Engineer: The target is a PIN domain-containing protein from Halobacteriales, possibly just one domain of it: MKRHTVNANALIYFSVGILPTAAHEQFRKAAEGKVTLEVPTIALVEAMFIMDRRDEIENIPVPVDAEQALSVFEQLPVTIVEDTPADARELPSHLGVFPSQMHDAMVVSNHANRNTDAIITSDEKMTDDYPTVWA

The starting design is a 72-residue minibinder: EKKKKLKELILDFFFFQYDLNQLKKFLKKKKKDGKDEEDKEEVEKLESIVKILQKKSRSFLFIFIILIKEFE

The two are predicted to dock like this:
Amino acid sequence: MKRHTVNANALIYFSVGILPTAAHEQFRKAAEGKVTLEVPTIALVEAMFIMDRRDEIENIPVPVDAEQALSVFEQLPVTIVEDTPADARELPSHLGVFPSQMHDAMVVSNHANRNTDAIITSDEKMTDDYPTVWA
Amino acid sequence: EKKKKLKELILDFFFFQYDLNQLKKFLKKKKKDGKDEEDKEEVEKLESIVKILQKKSRSFLFIFIILIKEFE
Repeated sequence: MKRHTVNANALIYFSVGILPTAAHEQFRKAAEGKVTLEVPTIALVEAMFIMDRRDEIENIPVPVDAEQALSVFEQLPVTIVEDTPADARELPSHLGVFPSQMHDAMVVSNHANRNTDAIITSDEKMTDDYPTVWA
Repeated sequence: EKKKKLKELILDFFFFQYDLNQLKKFLKKKKKDGKDEEDKEEVEKLESIVKILQKKSRSFLFIFIILIKEFE
């Protein structure tokens, strides 16, 4: 069974219904038990912050705070996984790709340490260096 | 048991919301590419229906957030 790492934007975009087809299909497969989707805790936290701070995601009204966003994310066909000290030890290998994006660096570190098959992400910087699913 | 069925219903509504968004995108493209007035009028009727369904779908999402908290 394939296992994928989900970043914050993918989680948000699923919740407001604007994922590209290939990424969205992974969530359908996860709901059917055919794929495992892992959300690193730092990606969950970033998604909660974004949902709390923004009135809209891509011109879609999002009338939720962080607590409500967490409640919704916990109902999705995803598994929340912890960030670990091993992820922090892995991080330096990825900082060249993410010089100012600490959250993305931790997400790819988690992906590497957990040996997931791909990262579900919109980030074009990741597609050159990591296996990704998006469009 | 009731909590598990609520989770399944909530997930069904997320997938429904996505399908509505995809249909909205298709209708916008069809409207731009429309060749005659009859096609454009039909597309406009469908667009209005989709907008109503999108508004109702978002209202249901808020109701589901409330229901999640009552069943924690």

Where does it sit?

Analyst: Its two helices lie against a largely nonpolar patch of target helices and loops, around F14 to A31 and I60 to P77. All structures and effects here are computed predictions, and real binding may differ.

Engineer: Does the binder mutation F62W weaken the interaction?

Analyst: No, the predicted interaction is essentially unaffected. On the second helix, F62 has no stable contact, whereas tryptophan reaches target V62, P63 and V64. Binder I65 loses target Q68, however, so gains and losses may cancel. F62 stays.

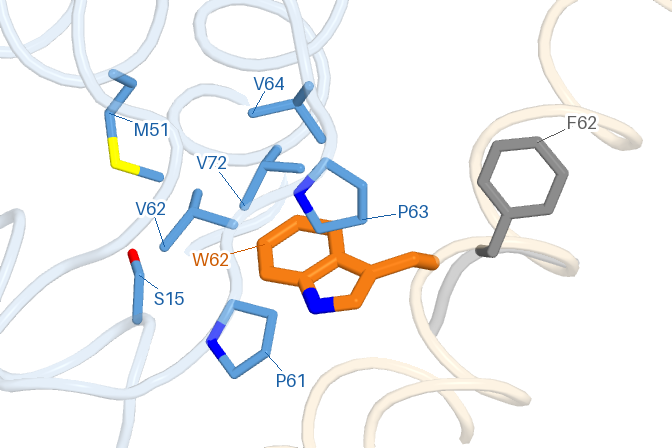
F62W near target V62, P63 and V64, with the old side chain gray, the new one orange and target residues blue. The close-ups each come from a single predicted structure, whose polar contacts are dashed; some don't hold up in repeat predictions, and the text doesn't count them.

Engineer: Are F14Q, I65M and I68A together expected to be affinity-enhancing or affinity-reducing?

Analyst: Expected to be strongly reducing. Beforehand, binder F14 on the first helix nestles against target F14, S15, V72 and L76, while I65 and I68 on the second cover target Q68, V72 and Q75. Afterward, the binder cannot be placed reliably. Lost hydrophobic packing is plausible, but no single mutation can be blamed.

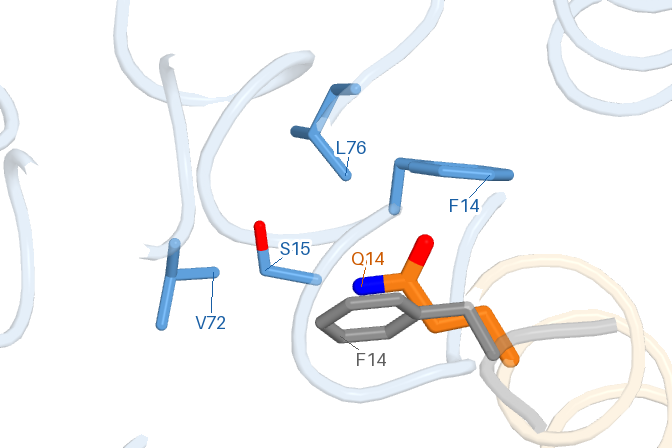
F14Q among target F14, S15, V72 and L76.

Engineer: What do Q17G, I65A and I68N do to binding?

Analyst: They weaken predicted binding greatly, leaving the binder's position uncertain. Q17 only grazes target S15, but glycine can destabilize a helix, and the other mutations remove both isoleucines' nonpolar bulk. Any could contribute. The starting sequence remains the working design.

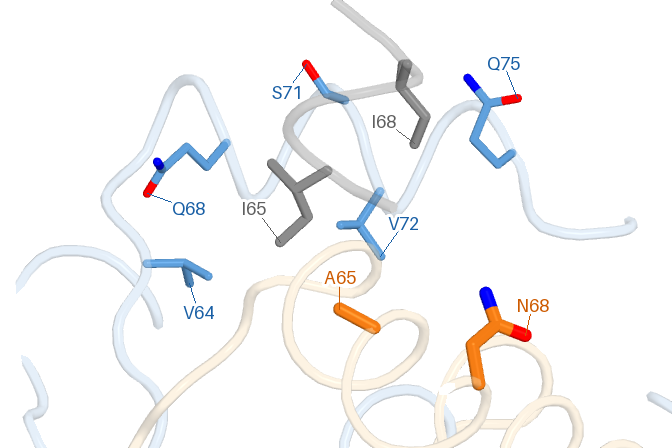
I65A and I68N, overlaid on the earlier design's pose, near target Q68, V72 and Q75.

Engineer: Does Y18W weaken the interaction?

Analyst: No, the predicted interaction tightens greatly. On the first helix, tyrosine lies against target G17, L19 and H24 and hydrogen-bonds to the L19 backbone. Tryptophan keeps that bond, rests on G17 and H24, and reaches target T21. Its broader ring probably covers this loop better while still donating a hydrogen bond. W18 joins the working design.

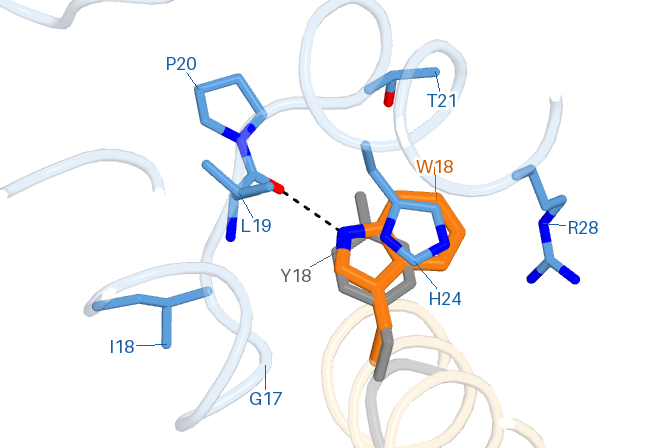
Y18W beside target G17, L19, T21 and H24.

Engineer: Should E41D enhance or reduce affinity?

Analyst: It is expected to do neither. Neither acid holds a contact with the target from this spot on the second helix, and the charge is unchanged. E41 stays.

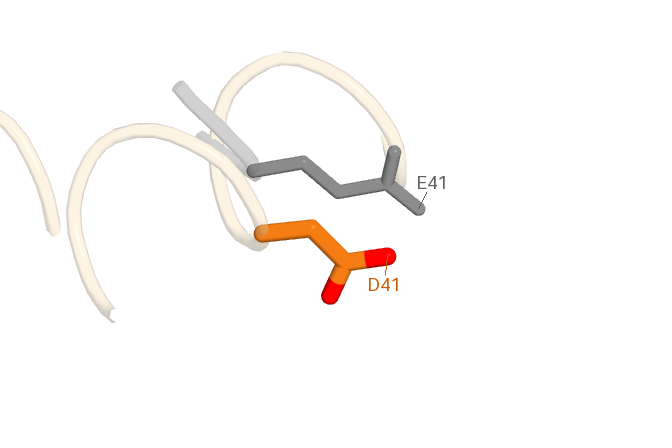
E41D, with no target residue close enough to draw.

Engineer: What does F62R do to binding?

Analyst: It strengthens predicted binding and is kept. In the working design, F62 now touches target P63. Arginine has no lasting contact, though binder I68 gains target V72. The contacts offer no clear explanation, but with tryptophan neutral earlier, an aromatic ring seems unnecessary here.

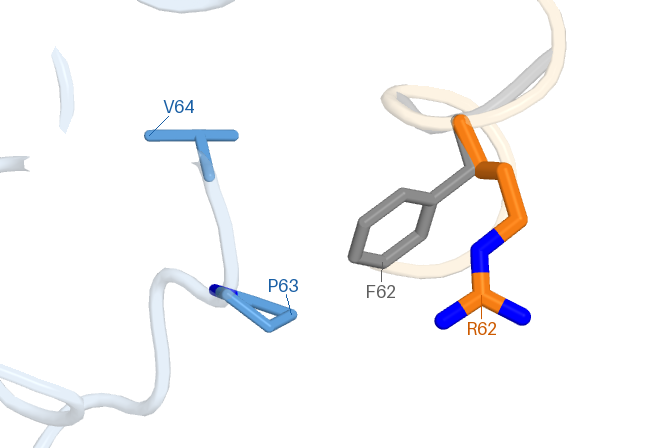
F62R near target P63 and V64.

Engineer: Do F15Q and I68L weaken the interaction?

Analyst: Yes, they weaken it in the prediction, so both are dropped. Binder F15 fits among target F14, H24, F27, R28 and A31, whereas glutamine offers only a hydrogen bond to H24. Leucine at 68 keeps target S71 and Q75 but loses V72, and binder D19 loses its salt bridge to target R28. Removing the ring looks costly, though this step cannot separate the mutations.

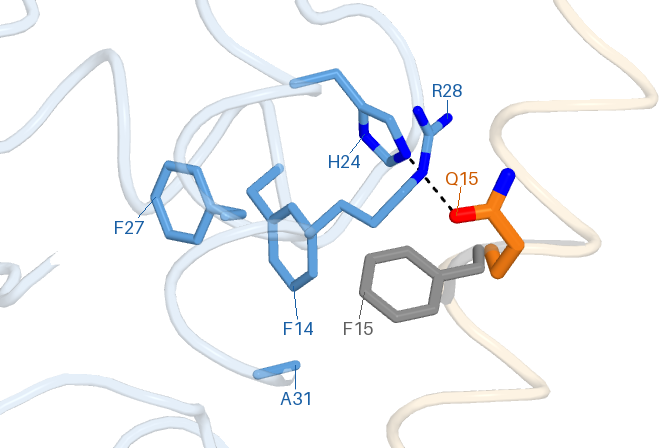
F15Q among target F14, H24, F27, R28 and A31.

Engineer: Is K7D expected to enhance or reduce affinity?

Analyst: To reduce it sharply. Lysine, early in the first helix, lies along target Q75, which the short aspartate hardly reaches. Binder L11 also loses target L76, and I68 loses target V72. Lost reach and a negative charge near target E74 may both hurt. K7 stays.

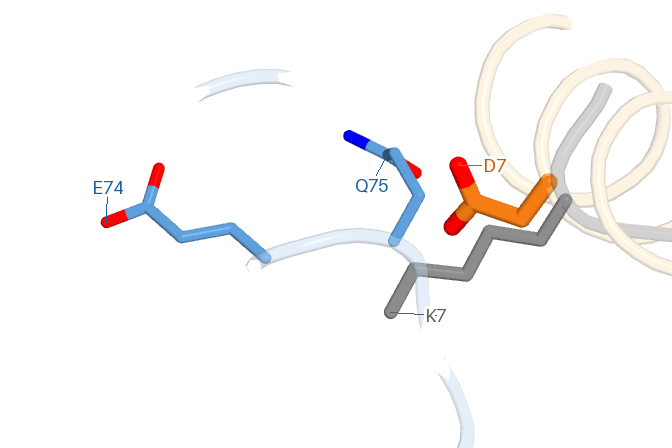
K7D near target E74 and Q75.

Engineer: What do L11I and K24I do to binding?

Analyst: Together they strengthen predicted binding, and both carry forward. Leucine 11 touches target L76 and P77, while isoleucine touches only P77. Position 24 has no settled contact either way. Elsewhere, binder N21 gains target I18, Q54 gains target I60, and R58 hydrogen-bonds to the target P61 backbone, although I68 loses target V72. The binder may seat better overall, but neither mutation can be credited alone.

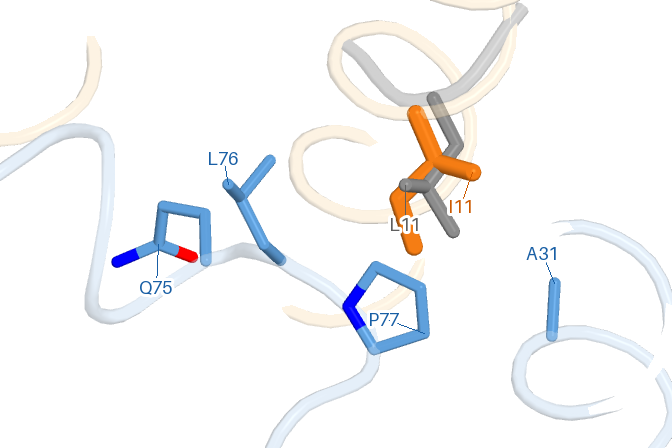
L11I near target L76 and P77.

Engineer: Does W18L weaken the interaction?

Analyst: Yes, severely, according to the prediction. Leucine still touches target G17, L19 and H24 and adds F14 and I18, but it loses T21 and cannot donate the side-chain hydrogen bond to L19. Binder R58 also lets go of target S15 and V16. Tyrosine and tryptophan both make the L19 bond, suggesting that nonpolar packing alone is insufficient here. W18 stays.

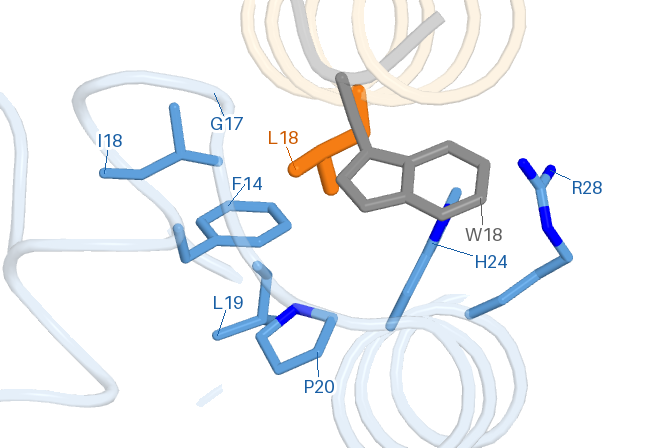
W18L beside target F14, G17, I18, L19 and H24.

Engineer: Would I10Q be affinity-enhancing or affinity-reducing?

Analyst: It is expected to be strongly reducing. Isoleucine on the first helix presses against target Q75, while glutamine merely brushes V72 and Q75. More distant contacts with target S15, I18 and I60 also go. A polar amide probably makes a poorer support against this target helix, so I10 stays.

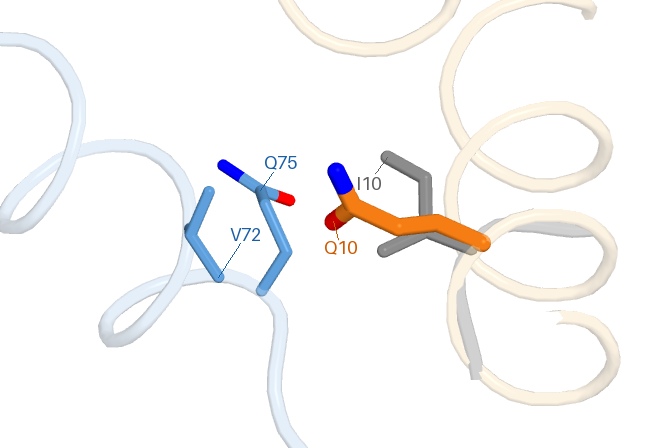
I10Q near target V72 and Q75.

Engineer: What does R58N do to binding?

Analyst: It weakens predicted binding. From the second helix, arginine hydrogen-bonds to the backbones of target S15 and P61 and lies against V16, I60 and P61. Asparagine only skims P61, apparently too short to bridge the two target segments. The salt bridge to target R28 also disappears. R58 stays.

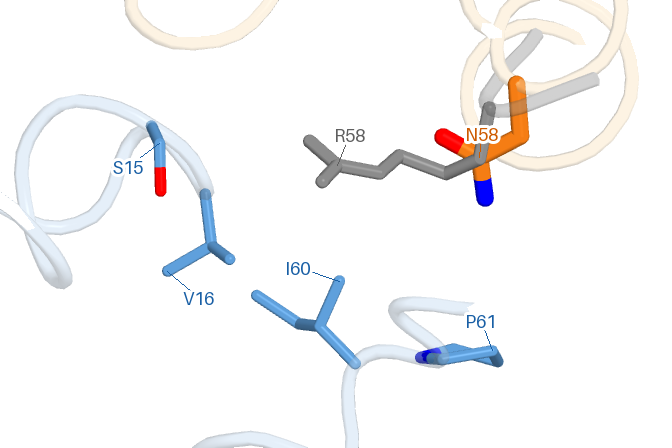
R58N among target S15, V16, I60 and P61.

Engineer: Does I11F weaken the interaction?

Analyst: Yes, the modelled interaction is far weaker. Phenylalanine keeps target P77 and adds A31 and L76, but binder D19 loses its salt bridge, Q54 leaves target I60, and R58 loses its bond to target S15. Since leucine and isoleucine both fit, the bulkier ring may shift the binder and trade distant contacts for local ones. I11 stays.

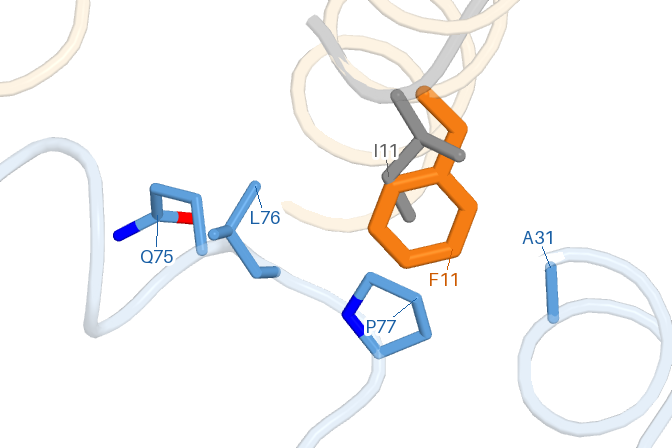
I11F near target A31, L76 and P77.

Engineer: Are E1S, K7R and Q54R expected to enhance or reduce affinity?

Analyst: Expected to enhance it, and all three enter the working design. Arginine 7 rests on target Q75 as lysine does, and adds hydrogen bonds to the Q75 and L76 backbones. Position 54 touches target I60 either way, and terminal position 1 stays without a firm contact. The new bonds are a plausible cause, but K7R is not tested alone.

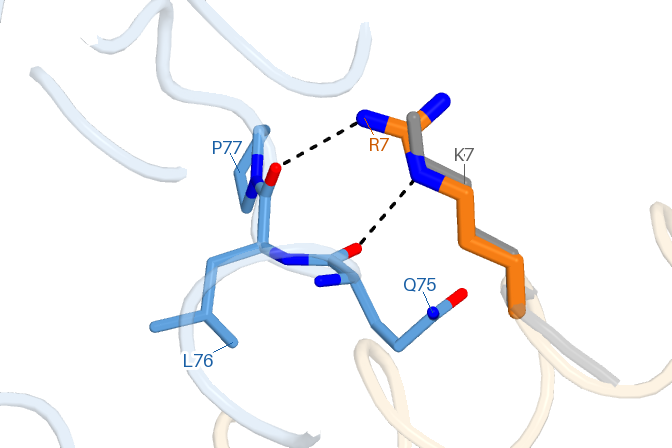
K7R beside target Q75, L76 and P77.

Engineer: What does L61Y do to binding?

Analyst: It weakens predicted binding greatly. Leucine on the second helix sits on target P63, while tyrosine moves to V64. Binder R54 and K55 lose target I60 and P61, and N21 exchanges packing on target I18 for backbone hydrogen bonds to V16 and G17. The larger ring may pry the helix away from the target loop. L61 stays.

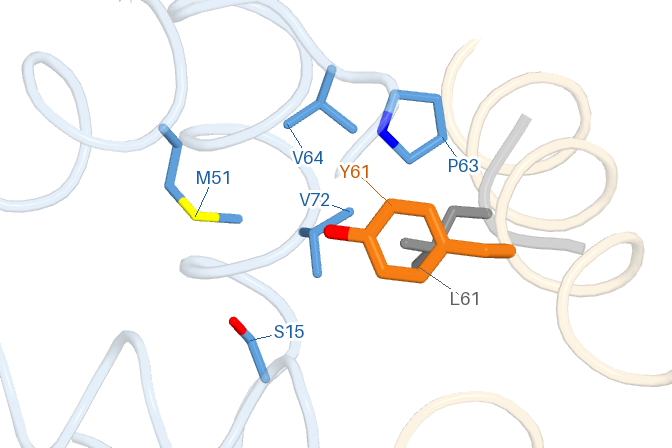
L61Y near target P63 and V64.

Engineer: Do I11K, F14I and R58Y weaken the interaction?

Analyst: Yes, the predicted loss is large, and none is kept. Lysine 11 scarcely reaches target P77, where isoleucine packs. Isoleucine 14 retains target F14 and S15 but loses V72 and L76. Tyrosine 58 replaces arginine's whole network with contact on target V62. Binder R7's backbone bonds and D19's salt bridge also go, so the blame cannot be apportioned.

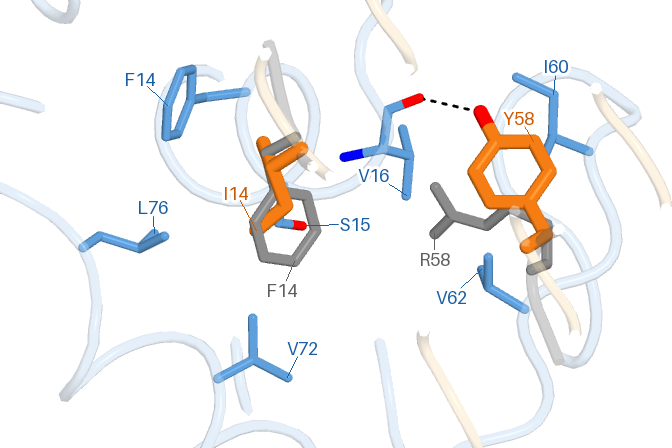
R58Y and F14I near target F14, S15, V16, I60, V62, V72 and L76.

Engineer: Which design comes out best overall?

Analyst: The one carrying E1S, K7R, L11I, Y18W, K24I, Q54R and F62R. It is predicted to bind far better than the start, with a confidently modelled interface: SKKKKLRELIIDFFFFQWDLNQLIKFLKKKKKDGKDEEDKEEVEKLESIVKILRKKSRSFLRIFIILIKEFE

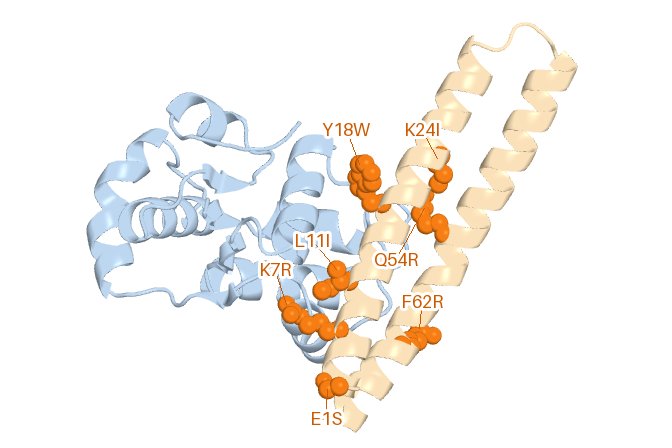
The final complex, with the target pale blue, the binder pale orange and side chains that differ from the start as orange spheres.

Engineer: What does this target want from a binder?

Analyst: On the binder's first helix, the predictions favor a large aromatic hydrogen-bond donor at 18, with tryptophan the best tried, and medium-sized aliphatic residues at 10 and 11, facing target Q75 and P77. They favor a long, positive side chain at 7, reaching target Q75. The best design also keeps D19 paired with target R28, and phenylalanines at 14 and 15 on the nonpolar patch.

On the second helix, they favor arginine at 58 to bridge the target S15 and P61 backbones, leucine at 61 against target P63, and isoleucines at 65 and 68 along the target helix bearing V72. Position 62 does better with arginine than phenylalanine, despite making no steady contact. The evidence for 14, 15, 65 and 68 comes only from combined mutations.

The predictions disfavor aspartate at 7, glutamine at 10, leucine at 18, a short side chain at 58, and aromatic bulk at 11 or 61, where new local contacts come with losses elsewhere.